Substitutions in an antibody Fv modelled against a HicA family toxin

The target, a type II toxin-antitoxin system HicA family toxin, has the sequence: MGGKLRVLSGKELVDFFASYGFTVHRQNASHIKLRRMLNGIKEILIIPNHKPIAKGTLKAIFHQAARYIPESELRKRFYR

The starting Fv has the sequence: VH: EVQLVESGGGLVQPGRSLRLSCAASGFIFRDYVMHWARQVPGKGLEWVSGITGRTGATEYADSVKGRFAMSRDNAKNSLYLEMNSLRTEDTALYYCAKVEVVTVGGLLITIMVWGQGTTVTVSS VL: DIQMTQSPSSLSASVGDRVTITCRASQSIDNELSWYQQKPGKAPKLLINSASILQSGVPPWFSGSGSGTDFTLTISSLQPEDFATYYCQQYYDFRTTFGQGTKVEIK

The site spans a target helix (K11 to Y20) and neighbouring strands and loops (T23 to Q27, R35 to N39). At the start, CDR-H2 meets target S19, Y20, L38 and N39, while CDR-H3 reaches from target K11 and V14 to T23, V24 and Q27. CDR-L1 faces target T23, H25 and R35, and CDR-L3 follows target R35 to L38.

All structures and binding outcomes here are computed, and none is measured. HC and LC mark the binder's heavy and light chains, each numbered sequentially. Each trial is compared with the baseline, the best design up to that point.

Trial 1. LC F94->I is expected to reduce affinity sharply. LC F94 rests against target L38 and forms a backbone hydrogen bond with target M37, whereas isoleucine only grazes M37. HC E59 also loses its packing and hydrogen bond with target N39. The aromatic ring probably fills this space in a way the shorter, branched side chain cannot, steadying contacts from both chains. The starting design remains the baseline.

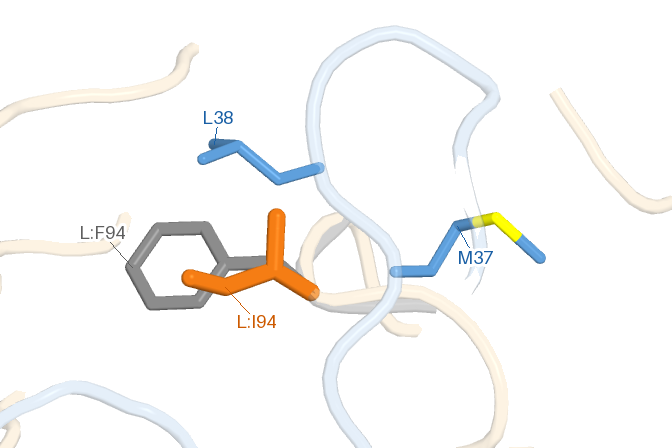
LC F94->I beside target M37 and L38, with the old side chain in gray, the new one in orange and target residues in blue. Dashes in these pictures mark polar contacts in a single prediction; the text follows the consensus of the predictions, so the two can differ.

Trial 2. With HC D31->K + HC R54->P, computed binding goes up. HC 31 in CDR-H1 only brushes target S19 with either residue. In CDR-H2, HC R54 contacts target Y20, and proline lies against both S19 and Y20. Its compact ring may fit the end of the helix and stiffen the loop, although this trial cannot separate the two substitutions. Both enter the baseline.

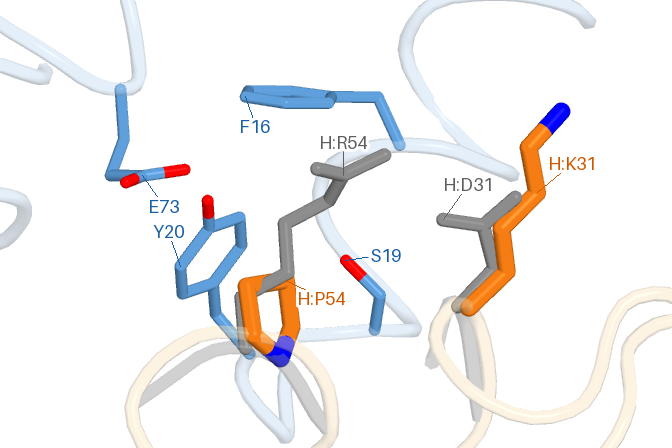
HC R54->P + HC D31->K, with target F16, S19, Y20 and E73.

Trial 3. LC E32->Q improves the modelled interface. The CDR-L1 glutamate hydrogen-bonds to target T23 and H25 and pairs with target R35; glutamine instead bonds to the backbone of target V24 and H25. An amide can donate hydrogen bonds as well as accept them, which may suit a strand edge better than a carboxylate. LC D30 switches its salt bridge from target R35 to R26, and LC Y92 leaves target M37. Farther away, HC R30 gains a salt bridge with target E73, and HC K31 a backbone hydrogen bond to target S19. LC Q32 is carried forward.

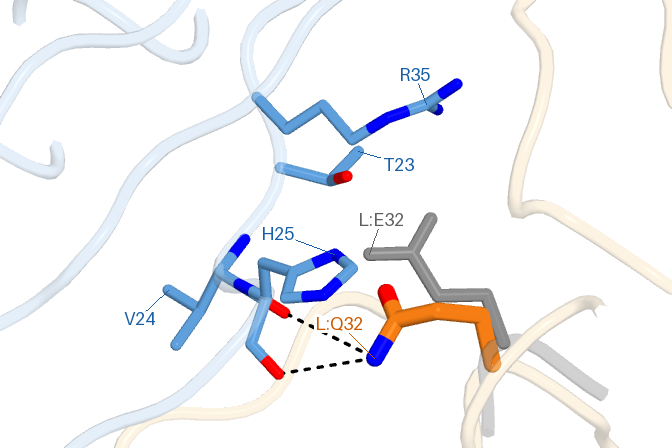
LC E32->Q, with target T23, V24, H25 and R35.

Trial 4. HC T52->S + HC L107->W is expected to hurt binding severely. Serine lacks the methyl group of HC T52 and gives up its packing against target Y20, while tryptophan contacts target Q27 as leucine does. HC R30, K31 and T55 lose their contacts with target E73, S19 and P70, respectively, despite new packing by HC V33 and L108. These losses suggest loosening around CDR-H2, but the bulky tryptophan may contribute. Neither substitution is kept.

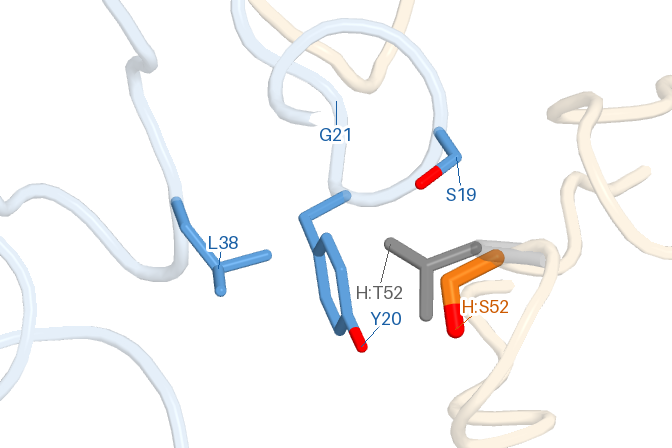
HC T52->S, with target S19, Y20, G21 and L38.

Trial 5. HC T55->I + HC L107->Q + LC D30->Q leaves computed binding about the same. HC I55 adds target E73 to the existing contacts with Y20 and P70. HC Q107 draws back from target Q27, which HC G106 and L108 engage more closely. LC Q30 keeps the hydrogen bond and packing with target H25 but, being neutral, drops the salt bridge to R26. Gains and losses may cancel, and the baseline stands.

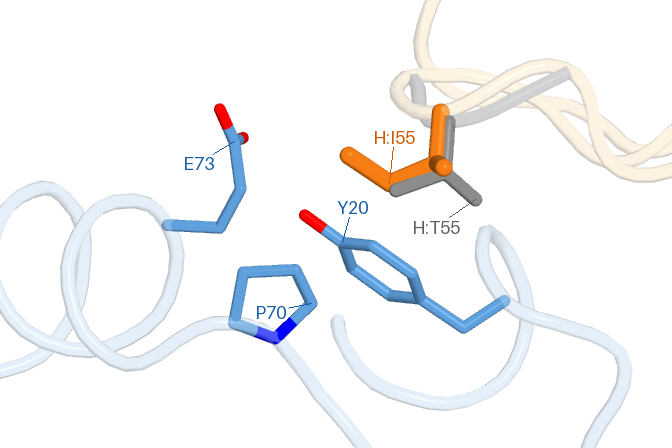
HC T55->I, with target Y20, P70 and E73.

Trial 6. The reversion HC K31->D is expected to have little effect on affinity. The backbone hydrogen bond to target S19 fades to a marginal contact, while HC V33 settles against that serine. Charge at HC 31 appears unimportant, which points to HC P54 as the likelier source of the gain in trial 2. HC K31 stays.

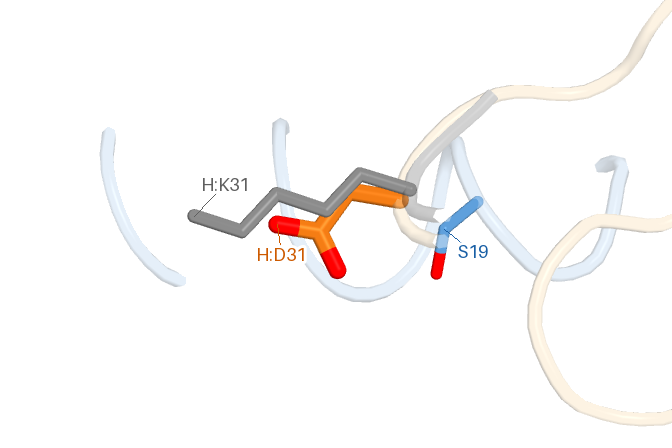
HC K31->D beside target S19.

Trial 7. Computed binding goes down with HC L108->G. Glycine keeps the backbone hydrogen bond to target Q27 but has no side chain to cover target K11 and V14. HC G106 gains a bond to Q27, yet the bonds from HC T110 and LC Q32 to the backbone of target V24 and H25 disappear. The leucine probably both fills space beside the helix and holds CDR-H3 in position, and it is retained.

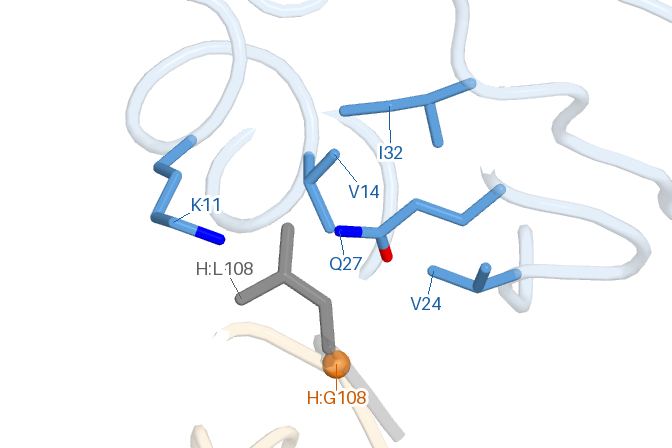
HC L108->G, with target K11, V14, V24, Q27 and I32.

Trial 8. Under HC K31->T + HC V101->Y, the modelled interface deteriorates greatly. Threonine loses the backbone bond to target S19. In CDR-H3, tyrosine abandons valine's contact with target V14 to lie against A18 and hydrogen-bond to its backbone. HC L108 and T110 lose packing with target K11 and T23, and the HC R30 salt bridge breaks. Since HC 31 tolerates aspartate, crowding by tyrosine is the likelier cause, though it is not tested alone. The pair is discarded.

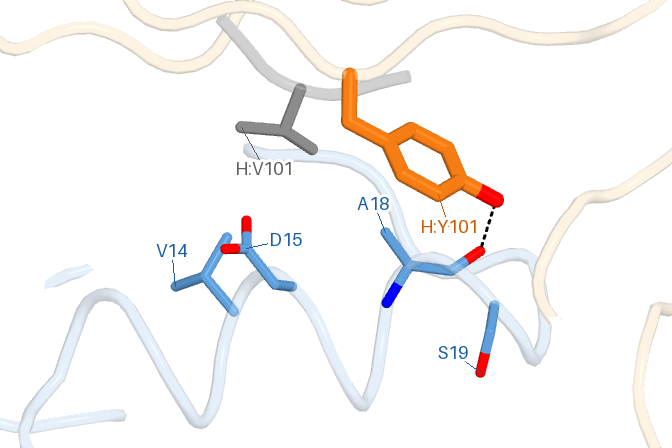
HC V101->Y, with target V14, D15, A18 and S19.

Trial 9. LC Y92->T makes no clear difference to the modelled interface. The CDR-L3 tyrosine lies against target H25 and R35; threonine trades that packing for another hydrogen bond to R35. The backbone bond to R35 survives and may matter more than the ring. The baseline keeps LC Y92.

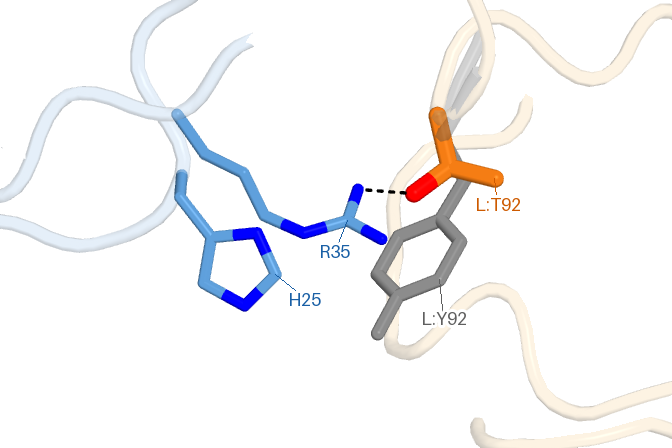
LC Y92->T, with target H25 and R35.

Trial 10. HC A57->Q + LC Q55->L + LC D93->N is expected to enhance affinity. Alanine in CDR-H2 hardly reaches target L38, whereas the longer glutamine lies against it. LC N93 stays on target M37 but gives up the aspartate's salt bridge with R35. LC 55 in CDR-L2 has no consistent target contact with either residue. Added coverage of L38 is a plausible explanation, but no single substitution can be credited. All three join the baseline.

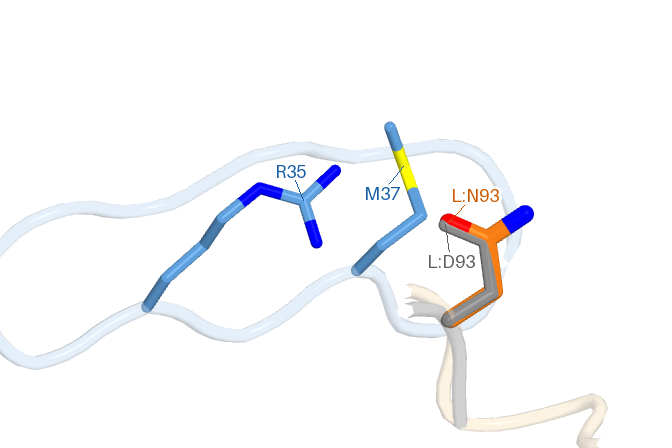
LC D93->N, with target R35 and M37.

Trial 11. Computed binding holds roughly steady with HC V101->N + LC Y92->V. HC N101 exchanges nonpolar contact with target V14 for a hydrogen bond to neighbouring D15. LC V92 preserves both the backbone bond and the packing with target R35. HC 101 seems to accept a compact polar residue, and LC 92 again does without its ring. Neither is adopted.

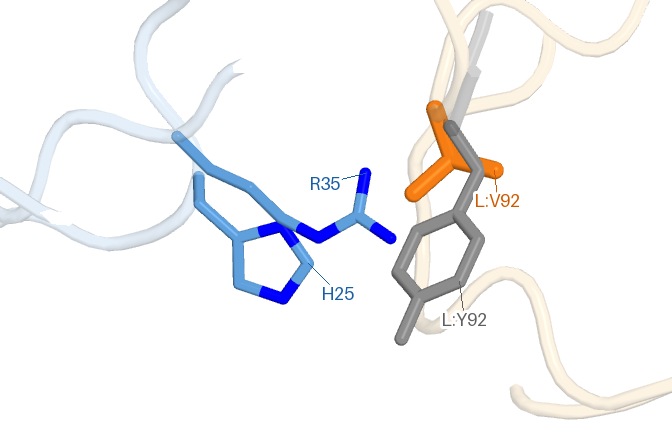
LC Y92->V, with target H25 and R35.

Trial 12. LC D30->T is expected neither to help nor to hurt appreciably. Threonine still touches target H25 but lacks the aspartate's hydrogen bond, and LC Q32 loses its packing against the same histidine. Together with trial 5, this suggests that LC 30 does not need an acid. The baseline is unchanged.

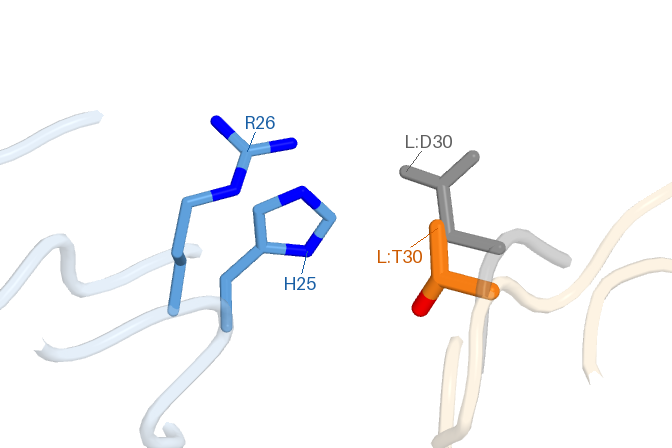
LC D30->T, with target H25 and R26.

Trial 13. After LC Y91->W, the modelled interface is about as good as before. The larger ring makes firm contact with target T23, which tyrosine only skims, but LC Q32 no longer lies against target H25. One contact may simply offset the other, and LC Y91 remains.

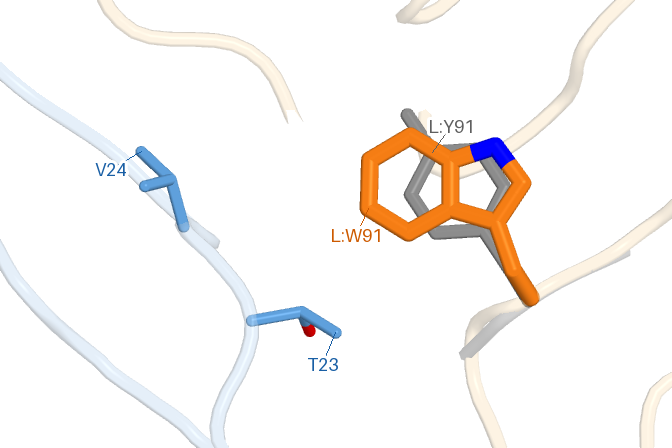
LC Y91->W, with target T23 and V24.

Trial 14. HC L108->Q is expected to leave affinity essentially unchanged. Glutamine reproduces leucine's packing against target K11 and V14 and its backbone bond to Q27. Set beside the glycine result, this suggests that filling the space matters more than being strictly hydrophobic. The substitution is not carried forward.

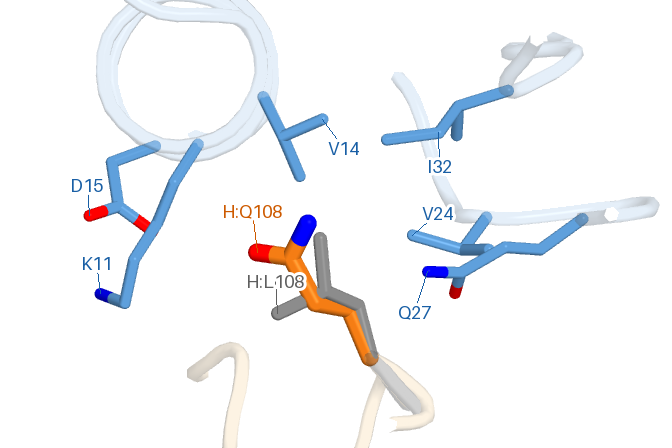
HC L108->Q, with target K11, V14, D15, V24, Q27 and I32.

Trial 15. With HC T55->I + HC L107->I, computed binding scarcely moves. As in trial 5, HC I55 extends to target E73, and HC 107 retreats from target Q27 while HC G106 and L108 close in. LC D30 loses its packing with target H25. Neighbouring residues appear able to compensate for HC 107, and the baseline stands.

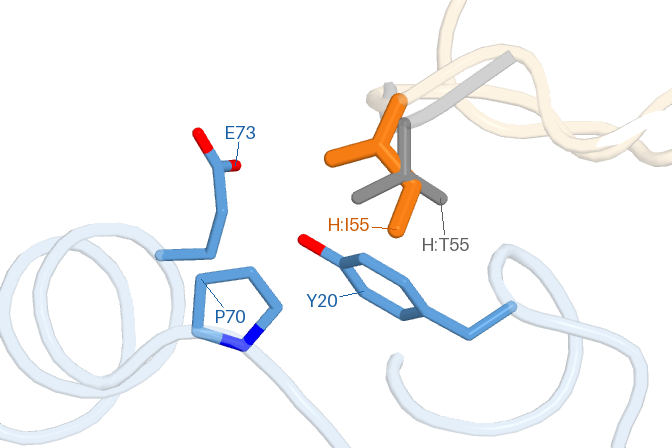
HC T55->I, with target Y20, P70 and E73.

Trial 16. HC L108->M yields a comparable modelled interface. Methionine keeps the contacts with target K11, V14 and Q27 and also reaches I32, while HC G106 gains a backbone bond to Q27. The extra reach brings no clear benefit, consistent with leucine already filling enough of the space. HC L108 stays.

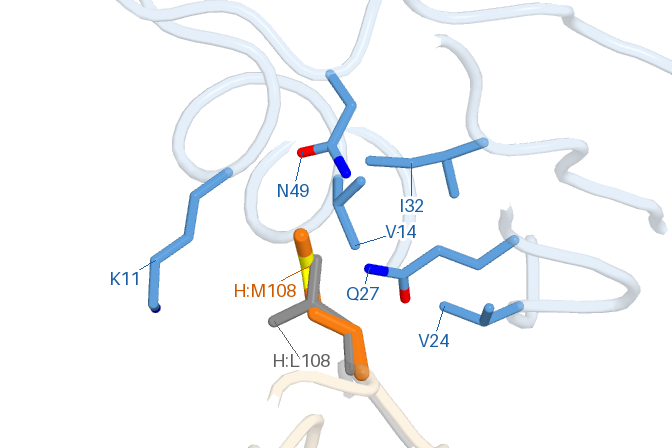
HC L108->M, with target K11, V14, V24, Q27, I32 and N49.

Trial 17. Little change in affinity is expected from HC T58->D. Both residues make only glancing contact with target N39, so the new charge at this edge of CDR-H2 apparently finds no partner. The baseline keeps threonine.

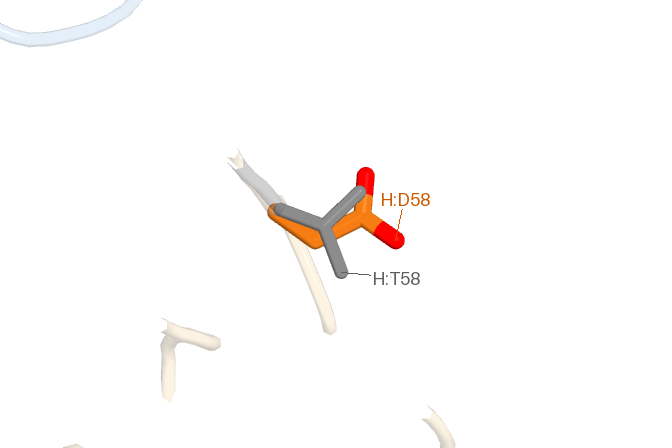
HC T58->D, with no target residue close enough to be drawn.

Trial 18. HC L107->N + LC Q32->W is expected to hurt binding. Asparagine slips away from target Q27, and HC G106 bonds there instead. LC W32 touches more than glutamine does, lying against target V24, H25 and R35 and bonding to the backbone of V24 and H25. However, HC T110 loses its own bond to the V24 backbone. The indole may crowd CDR-H3 off the strand, although a contribution from asparagine cannot be excluded. Neither is kept.

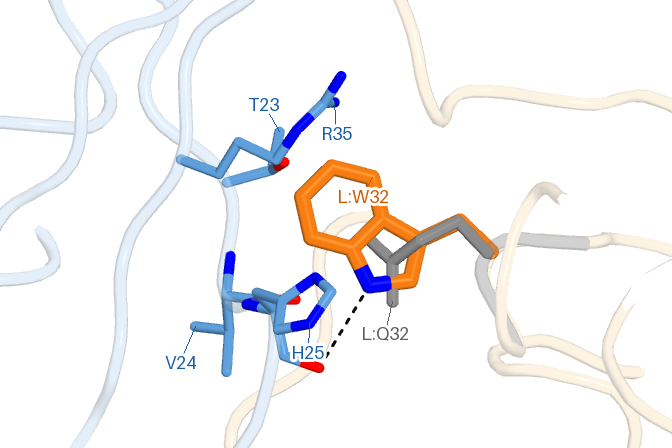
LC Q32->W, with target T23, V24, H25 and R35.

The best design overall is that of trial 10, carrying HC D31->K + HC R54->P + HC A57->Q + LC E32->Q + LC Q55->L + LC D93->N. Its computed binding is far better than at the start, and its interface is predicted with confidence.

Its sequence is: VH: EVQLVESGGGLVQPGRSLRLSCAASGFIFRKYVMHWARQVPGKGLEWVSGITGPTGQTEYADSVKGRFAMSRDNAKNSLYLEMNSLRTEDTALYYCAKVEVVTVGGLLITIMVWGQGTTVTVSS VL: DIQMTQSPSSLSASVGDRVTITCRASQSIDNQLSWYQQKPGKAPKLLINSASILLSGVPPWFSGSGSGTDFTLTISSLQPEDFATYYCQQYYNFRTTFGQGTKVEIK

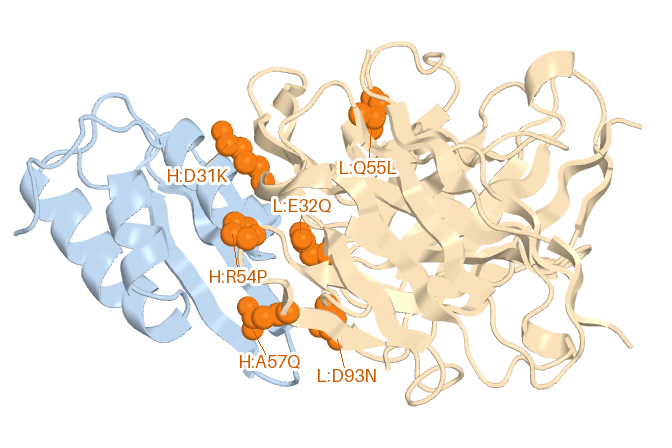
The whole final complex, with the target in pale blue, the binder in pale orange and side chains that differ from the start as orange spheres.

For this target, the predictions favor a binder that hydrogen-bonds to exposed backbone and fills the adjoining spaces with well-sized side chains. HC G53, E59 and T110 and LC Q32 and F94 bond to the backbone of target S19, N39, V24, H25 and M37, respectively. The clearest preferences are an aromatic ring at LC 94 against target L38, an amide over an acid at LC 32, and a side chain the size of leucine, glutamine or methionine at HC 108 against target K11 and V14. With less certainty, the models favor HC T52 and P54 around target Y20, HC Q57 on target L38 and a compact residue at HC 101.

Salt bridges to target R35 appear dispensable, and HC 31, 55 and 58 and LC 30, 91 and 92 tolerate the alternatives tried. The predictions argue against isoleucine at LC 94 and glycine at HC 108. Serine at HC 52 and large aromatics at HC 101, HC 107 and LC 32 also warrant caution, although each is seen only alongside another substitution.